Target, ribosomal protein L7A from Hamiltosporidium (possibly a single domain): MKQTLESDIFDIKKLEKEQSDKILNILKDSNSYLTTYNQLMNIYEDIHGKRVSYIFVCQDDIQHTFIFQHLPLFARHYNIKLYKFPKGTQKVIEKICNKKFVNIISIFKDDPITVKIEKIFLL

Starting binder, a 116-residue nanobody: QLQLVESGGGLVQAGGSLRLSCTASGSVLIMGWFRQGPGKEREFVAYIIVKIGFIYYADSVKGRFTISRDNAKNTLYLQMNSLKSEDTAVYYCAALAAGERPPDVWGKGTRVTVSS

In silico complex, binder last:
């Protein structure tokens, strides 16, 4: 099977507004997720470390960043579900996390939050 | 502030080889190469995730180009073999700096011209 470098392998599926709002509400009720790319890479450097079930990014709020060009392949390799928030969501996430420059959220596979998020996508 | 310095570009005949270097002035999480040919948009060539050793190549260069890294020198190499005229471009090194606010950092580029 051929692998191409066309835009669809670098496309990150966008959350519908309703899905985004539900995820944001879940994030308000917890602080057990990762908020930086460096944190994500640190856990994957450890072969015995925790693993991630979901990654959510603020791609549309940040212009032309290298970090988002590799994430789809990384997520496919590690069987991580990868989505992007609608444009305008980064400021909301920064308020929820009480941190500046939050553009990525990573959810641990074994965290109860994962089950809540799975329900959003099952409808 | 992280800086990237590329070198190694030049004029080479088709079928020939060149080796590009990119040295970073500080710690990086990802390093990679992009290129922009005449009248074209910038395109991905290859990258490495430094901490985990994950490497990916664009289909157009797979099997001909190899990246490697000297961690002690903080330097990324791009070995380009079996060069074609369509490889003519300015090659840019790019990196994601380590830290809580990881902006993309780009080098000034190094020109590669492949003559027939």
């Amino acid at each position: 099977m051929k692998q191409t470098l066309e835009s669809d392998i670098f496309d990150i599926k966008k959350l519908e507004k309703e899905q985004s709002d539900k995820i944001l509400n879940i994030l308000k009720d917890s602080n057990s997720y990762l908020t930086t790319y460096n944190q994500l890479m640190n856990i994957y450097e450890d072969i015995h470390g925790k693993r991630v079930s979901y990654i959510f990014v603020c791609q549309d709020d940040i212009q032309h960043t290298f970090i988002f060009q590799h994430l789809p392949l990384f997520a496919r390799h590690y069987n991580i579900k990868l989505y992007k928030f609608p444009k305008g969501t980064q400021k909301v996430i920064e308020k929820i996390c009480n941190k500046k420059f939050v553009n990525i959220i990573s959810i641990f596979k074994d965290d109860p939050i994962t089950v809540k998020i799975e329900k959003i996508f099952l409808l | 502030q992280l800086q990237l310095v590329e070198s190694g570009g030049g004029l080479v005949q088709a079928g020939g080889s060149l080796r590009l270097s990119c040295t970073a002035s500080g710690s990086v999480l990802i390093m990679g190469w992009f290129r922009q040919g005449p009248g074209k948009e910038r395109e991905f060539v290859a990258y490495i995730i430094v901490k985990i050793g994950f490497i990916y190549y664009a289909d157009s260069v797979k099997g001909r180009f190899t990246i490697s890294r000297d961690n002690a020198k903080n330097t990324l190499y791009l070995q380009m073999n079996s060069l074609k005229s369509e490889d003519t471009a300015v090659y840019y090194c790019a990196a994601l700096a380590a830290g809580e606010r990881p902006p993309d950092v780009w080098g000034k580029g190094t020109r590669v011209t492949v003559s027939s």

The site was largely helical, spanning target residues Tyr37 to Glu45 and Phe66 to His77, with Thr65 and Phe101 contributing from loops. Numbering is sequential along each chain and follows no antibody scheme. All structures and binding effects described here were computed rather than measured.

## Step 1: I52L

Binder Ile52 lay against target Tyr44, Glu45 and Phe74. In the modelled complex, the I52L variant bound about as favorably as the starting design, which remained the current lead. Leucine lost only the Phe74 contact, suggesting that this one mattered little.

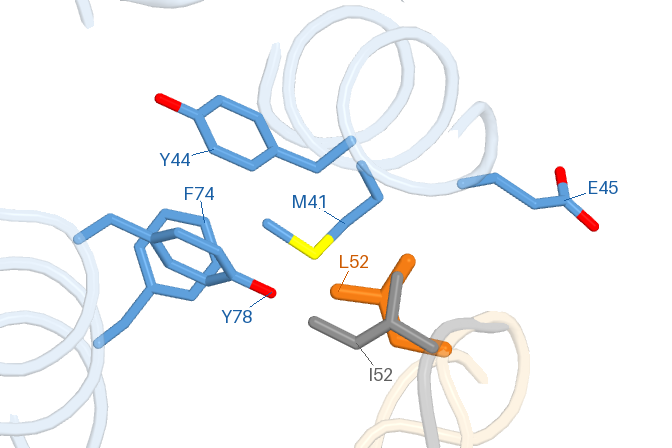
I52L, with the old side chain in gray, the new one in orange and target residues, including Tyr44, Glu45 and Phe74, in blue. Each close-up shows one of several predicted models, with close polar atoms joined by dashes; some don't hold up in repeat predictions, and the text doesn't count them.

## Step 2: I30L and E100D

Binder Ile30 touched target Tyr37, Phe66 and His70, while binder Glu100 had no lasting partner. In the double variant, predicted binding was stronger than in the current lead, and both replacements were kept. Leu30 retained Phe66 and His70, Asp100 met target Thr36, and binder Ala94 reached Phe66. This step could not separate the two effects.

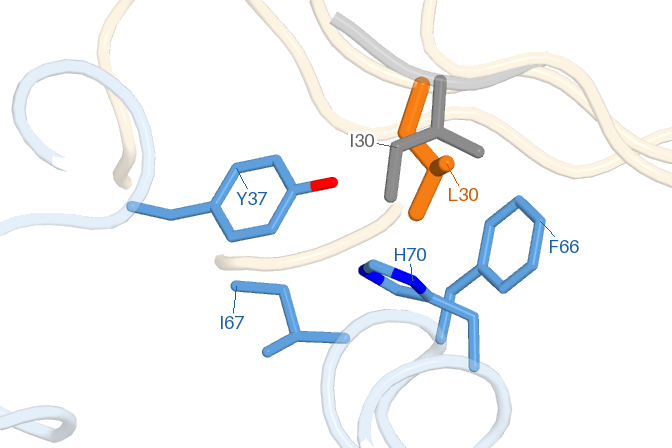
I30L beside target Tyr37, Phe66 and His70.

## Step 3: D104E

Binder Asp104 rested on target Thr65 and Phe66. Following D104E, the complex showed improved computed binding, and the variant became the current lead. Glu104 hydrogen-bonded to the backbone of both residues and also touched target His64, so its extra methylene probably placed the carboxylate better. Elsewhere, target Glu45 gained a salt bridge with binder Lys51 and lost touch with binder Ile52.

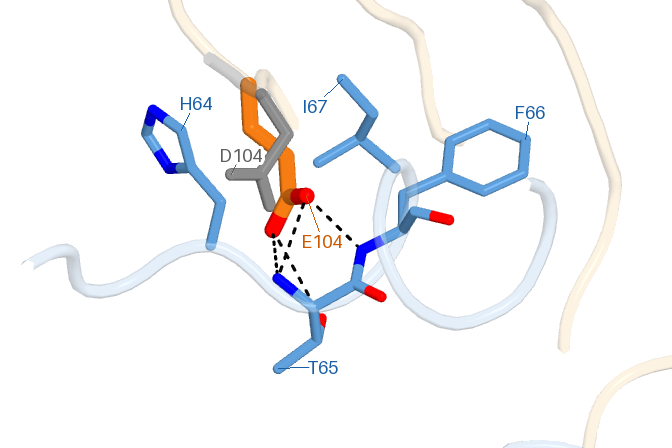
D104E beside target His64, Thr65 and Phe66.

## Step 4: A95W and P103E

Binder Ala95 only grazed target Phe66, and binder Pro103 made no consistent contact. Following A95W and P103E, the target was predicted to be bound worse than by the current lead, and the pair was dropped. Neither residue gained a partner, so the contacts did not explain the loss.

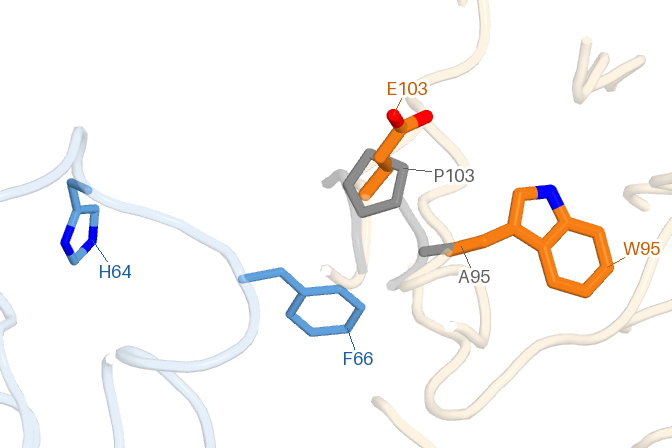
A95W and P103E with target His64 and Phe66.

## Step 5: F54L

Binder Phe54 leaned on target His77. With F54L, recognition of the target was expected to continue essentially unaltered, and the current lead stood. Leucine kept His77 and added target Tyr78, so an aromatic ring seemed unnecessary here.

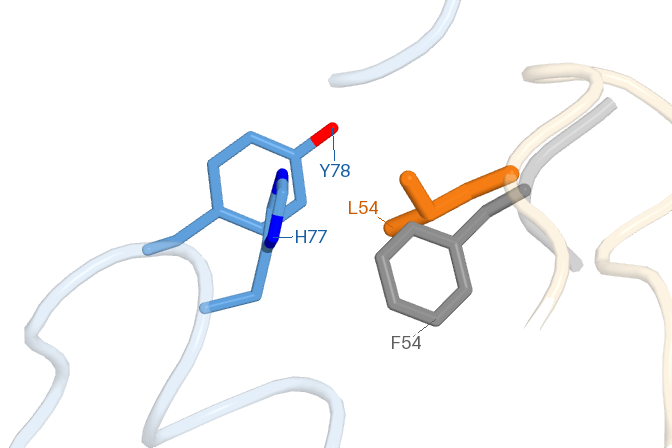
F54L beside target His77 and Tyr78.

## Step 6: E104Q

Binder Glu104 touched target His64, Thr65 and Phe66, hydrogen-bonding to the backbone of the latter two. In the modelled complex, the E104Q variant bound less favorably than the current lead and was set aside. Glutamine lost the His64 contact and the Thr65 hydrogen bond. It has similar reach, but its neutral amide probably accepted backbone hydrogen bonds less well than a carboxylate.

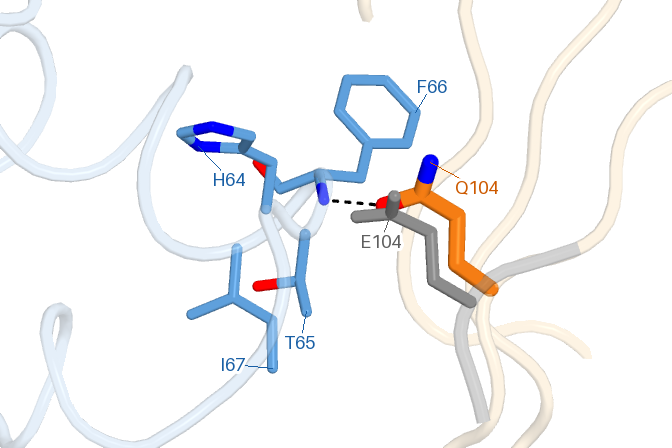
E104Q beside target His64, Thr65 and Phe66.

## Step 7: L30T

Binder Leu30 sat against target Phe66 and His70. In the L30T variant, the predicted association was weaker than in the current lead, so leucine stayed. Threonine kept Phe66 and hydrogen-bonded to target Tyr37, but lost His70. The polar contact apparently did not repay the loss of nonpolar surface.

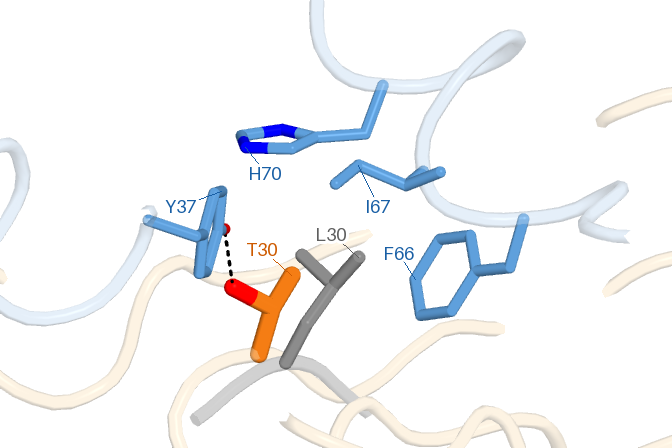
L30T with target Tyr37, Phe66 and His70.

## Step 8: A94M

Binder Ala94 touched target Phe66. Following A94M, the complex showed roughly unchanged computed binding, and the replacement was not adopted. Methionine still met Phe66, and binder Pro102 reached target Ile67. However, binder Lys51 lost its salt bridge, and binder Glu104 lost its contact with target His64 and its hydrogen bond to target Thr65. Gains and losses may have cancelled.

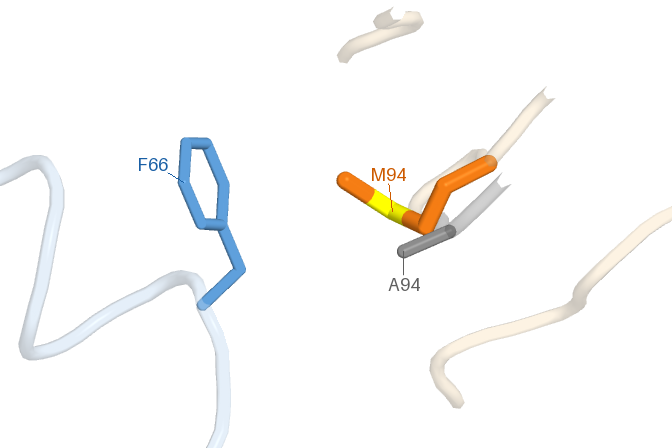
A94M beside target Phe66.

## Step 9: L30M and M31V

Binder Leu30 contacted target Phe66 and His70, while its neighbor Met31 merely brushed Phe66. Following L30M and M31V, the target was predicted to be held less well than by the current lead, and neither was kept. Met30 added target Tyr37, Val31 remained marginal, and binder Glu43 came close to target Glu6. Charge repulsion, methionine's flexibility or altered packing around Val31 could each have contributed.

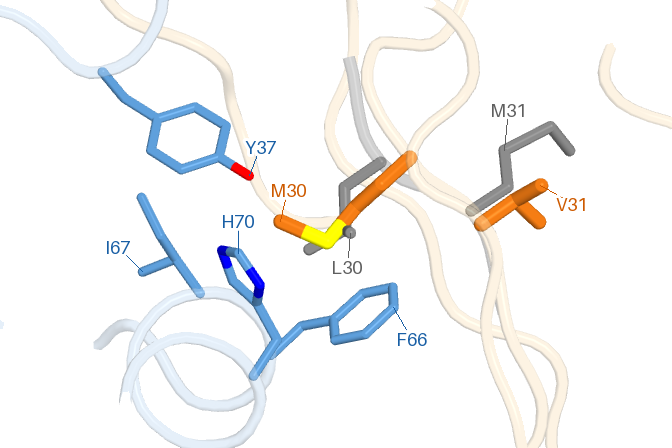
L30M and M31V with target Tyr37, Phe66 and His70.

## Step 10: L30W

Binder Leu30 lay against the rings of target Phe66 and His70. With L30W, recognition was expected to deteriorate sharply, and the current lead was retained. Tryptophan kept both partners, but other contacts shifted. Binder Tyr47 lost Phe66 and binder Glu104 lost target His64, although binder Ile52 and Trp106 gained contacts. The bulky indole may have changed how the nanobody was seated.

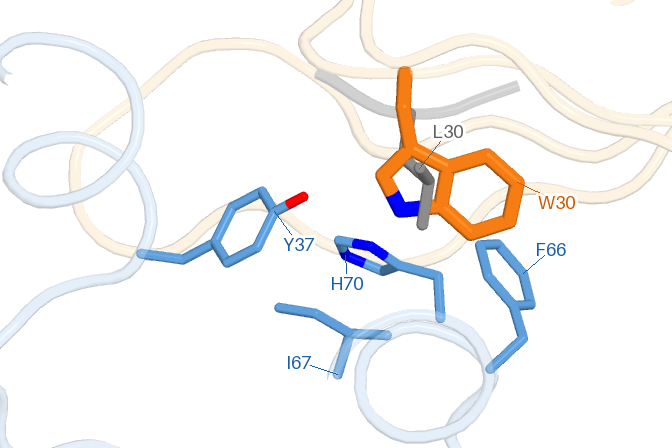
L30W beside target Tyr37, Phe66 and His70.

## Step 11: I52Y and G99Q

Binder Ile52 touched target Tyr44, and binder Gly99 skimmed target Asn38. The variant carrying I52Y and G99Q was modelled as binding far less favorably than the current lead and was discarded. It could not be placed reliably on the target, leaving no contacts to interpret and no way to single out either replacement.

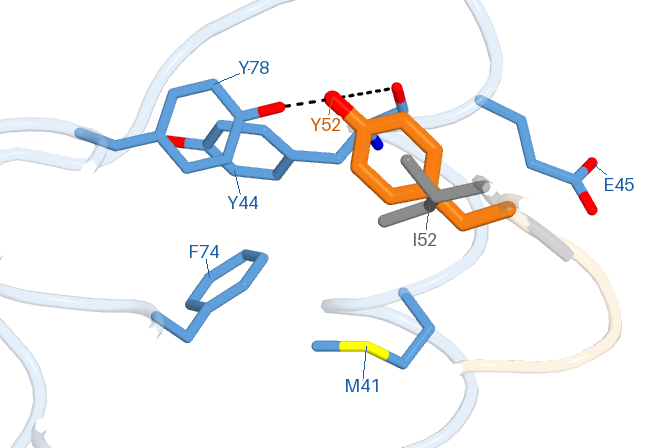
I52Y with target Tyr44, Glu45 and Phe74.

## Step 12: L29A

Binder Leu29 rested on target Tyr37 and Asn38. In the L29A variant, predicted binding was about as strong as in the current lead, which stayed in place. Alanine made only glancing contact with Tyr37, implying that leucine's packing here contributed little.

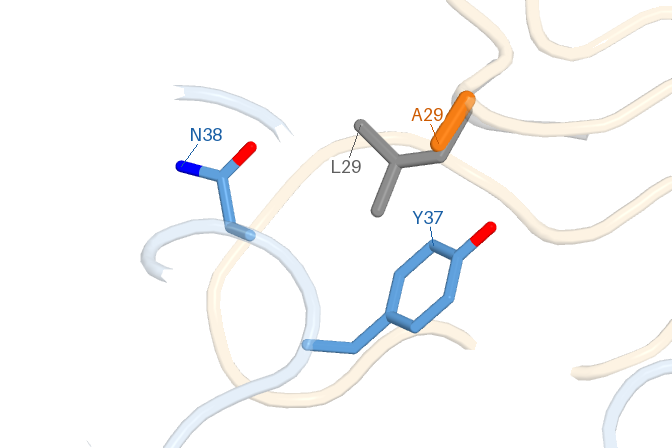
L29A beside target Tyr37 and Asn38.

## Step 13: P102S

Binder Pro102 scarcely reached target His64. Following P102S, the complex showed greatly improved computed binding, and the variant became the current lead. Ser102 settled against target Tyr37, and binder Lys51 gained contact with target Met41. Proline restricts the backbone, so removing it may have let this binder loop fit the target more closely.

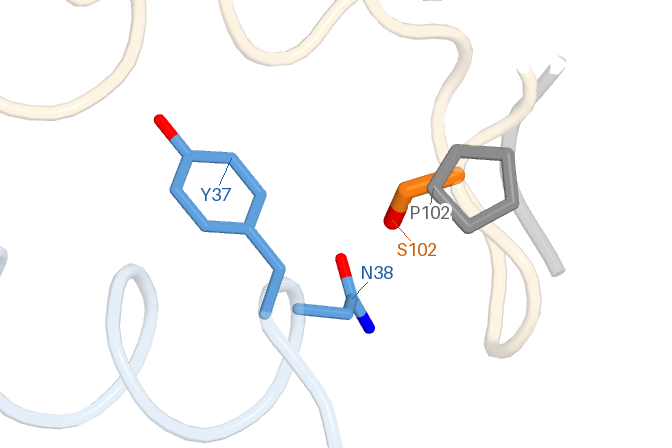
P102S with target Tyr37 and Asn38.

## Step 14: L29V and E104Q

Binder Leu29 touched target Tyr37 and Asn38, while binder Glu104 engaged target His64, Thr65 and Phe66. Following L29V and E104Q, the target was predicted to be bound far worse than by the current lead, and both were dropped. Val29 lost Asn38, Gln104 lost Thr65 along with its hydrogen bond there, and binder Ser102 left Tyr37. Step 6 made E104Q a likely contributor, but the share of L29V remained unknown.

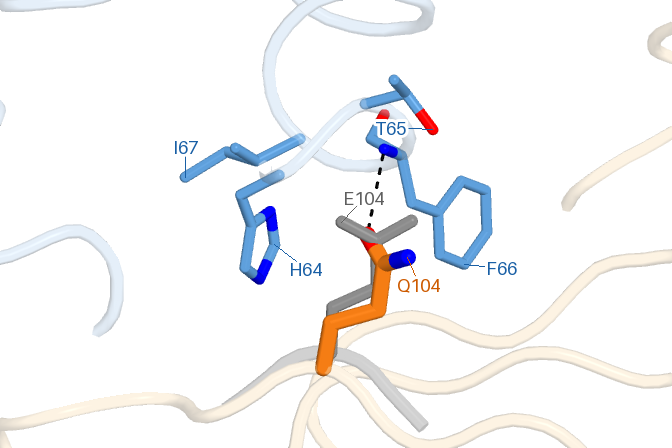
E104Q with target His64, Thr65 and Phe66.

## Step 15: L30I

Binder Leu30 still met target Phe66 and His70. With L30I, which restored the starting residue, recognition was expected to deteriorate greatly, so leucine was retained. Isoleucine had the same partners, but binder Lys51 lost target Met41 and binder Leu96 lost Phe66. Branching next to the backbone, as in threonine, probably suited this spot poorly. The result supported a role for I30L in step 2.

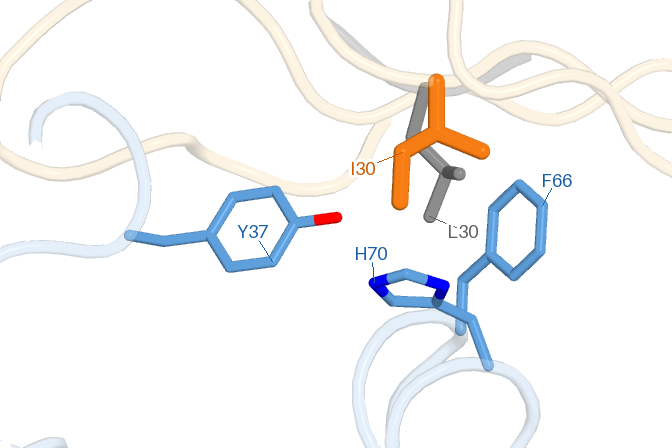
L30I beside target Tyr37, Phe66 and His70.

## Step 16: Y47P

Binder Tyr47 lay against target Phe66, His70 and Leu73, hydrogen-bonding to the backbone and side chain of His70. In the modelled complex, the Y47P variant bound far less favorably than the current lead and was rejected. Proline kept only a faint contact with Phe66, and binder Ser102 lost target Tyr37. New contacts from binder Ile52 to target Glu45, Phe74 and Tyr78 did not compensate. Losing both ring and hydroxyl was the likely cause, perhaps compounded by proline distorting the framework strand.

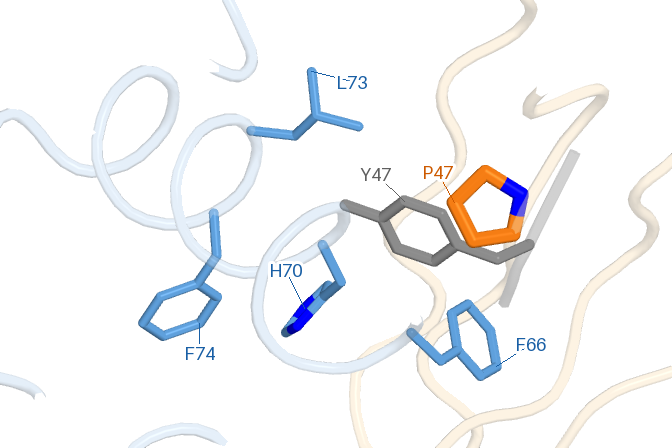
Y47P with target Phe66, His70 and Leu73.

## Step 17: L96K

Binder Leu96 nestled among target Tyr37, Phe66 and Ile67. In the L96K variant, the predicted association was far weaker than in the current lead, and leucine stayed. Lysine kept only Ile67. Binder Ser102 lost Tyr37 and binder Lys51 lost target Met41, although binder Asp100 reached target Asn38 and binder Glu104 hydrogen-bonded to the Ile67 backbone. A charged side chain was probably costly in this hydrophobic patch.

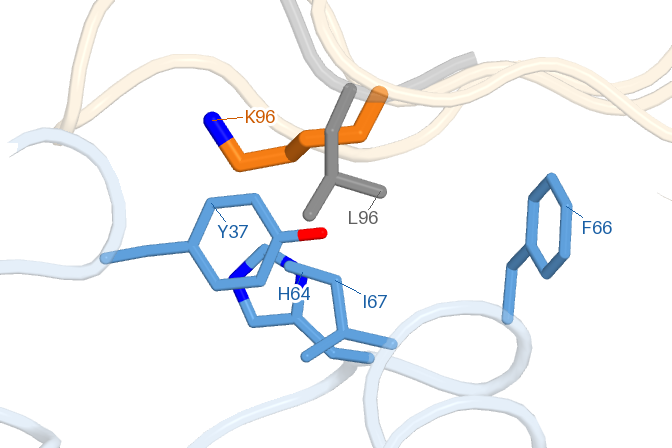
L96K beside target Tyr37, Phe66 and Ile67.

## The resulting design

The best design overall: QLQLVESGGGLVQAGGSLRLSCTASGSVLLMGWFRQGPGKEREFVAYIIVKIGFIYYADSVKGRFTISRDNAKNTLYLQMNSLKSEDTAVYYCAALAAGDRSPEVWGKGTRVTVSS

It carried I30L, E100D, P102S and D104E. Its predicted binding was far better than that of the starting design, and its interface was modelled with confidence.

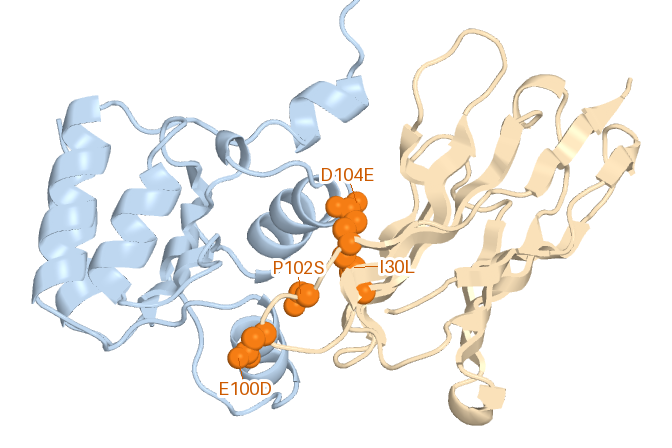
The whole final complex, with the target in pale blue, the binder in pale orange and the side chains that differ from the start as orange spheres.

## What the target wanted

The predictions favored a binder that surrounded target Tyr37, Phe66, Ile67 and His70 with well-fitted, mostly nonpolar side chains. On the binder, that meant leucine at 30, leucine at 96 and a tyrosine at 47 that supplied both packing and hydrogen bonds. They also favored glutamate at 104, apparently for its reach and charge at the backbone of target Thr65 and Phe66, and serine over proline at 102.

Binder positions 29, 52, 54 and 94 each tolerated a nonpolar replacement without predicted gain. The predictions argued against smaller, bulkier, more flexible or beta-branched residues at 30, proline at 47, lysine at 96 and a neutral amide at 104.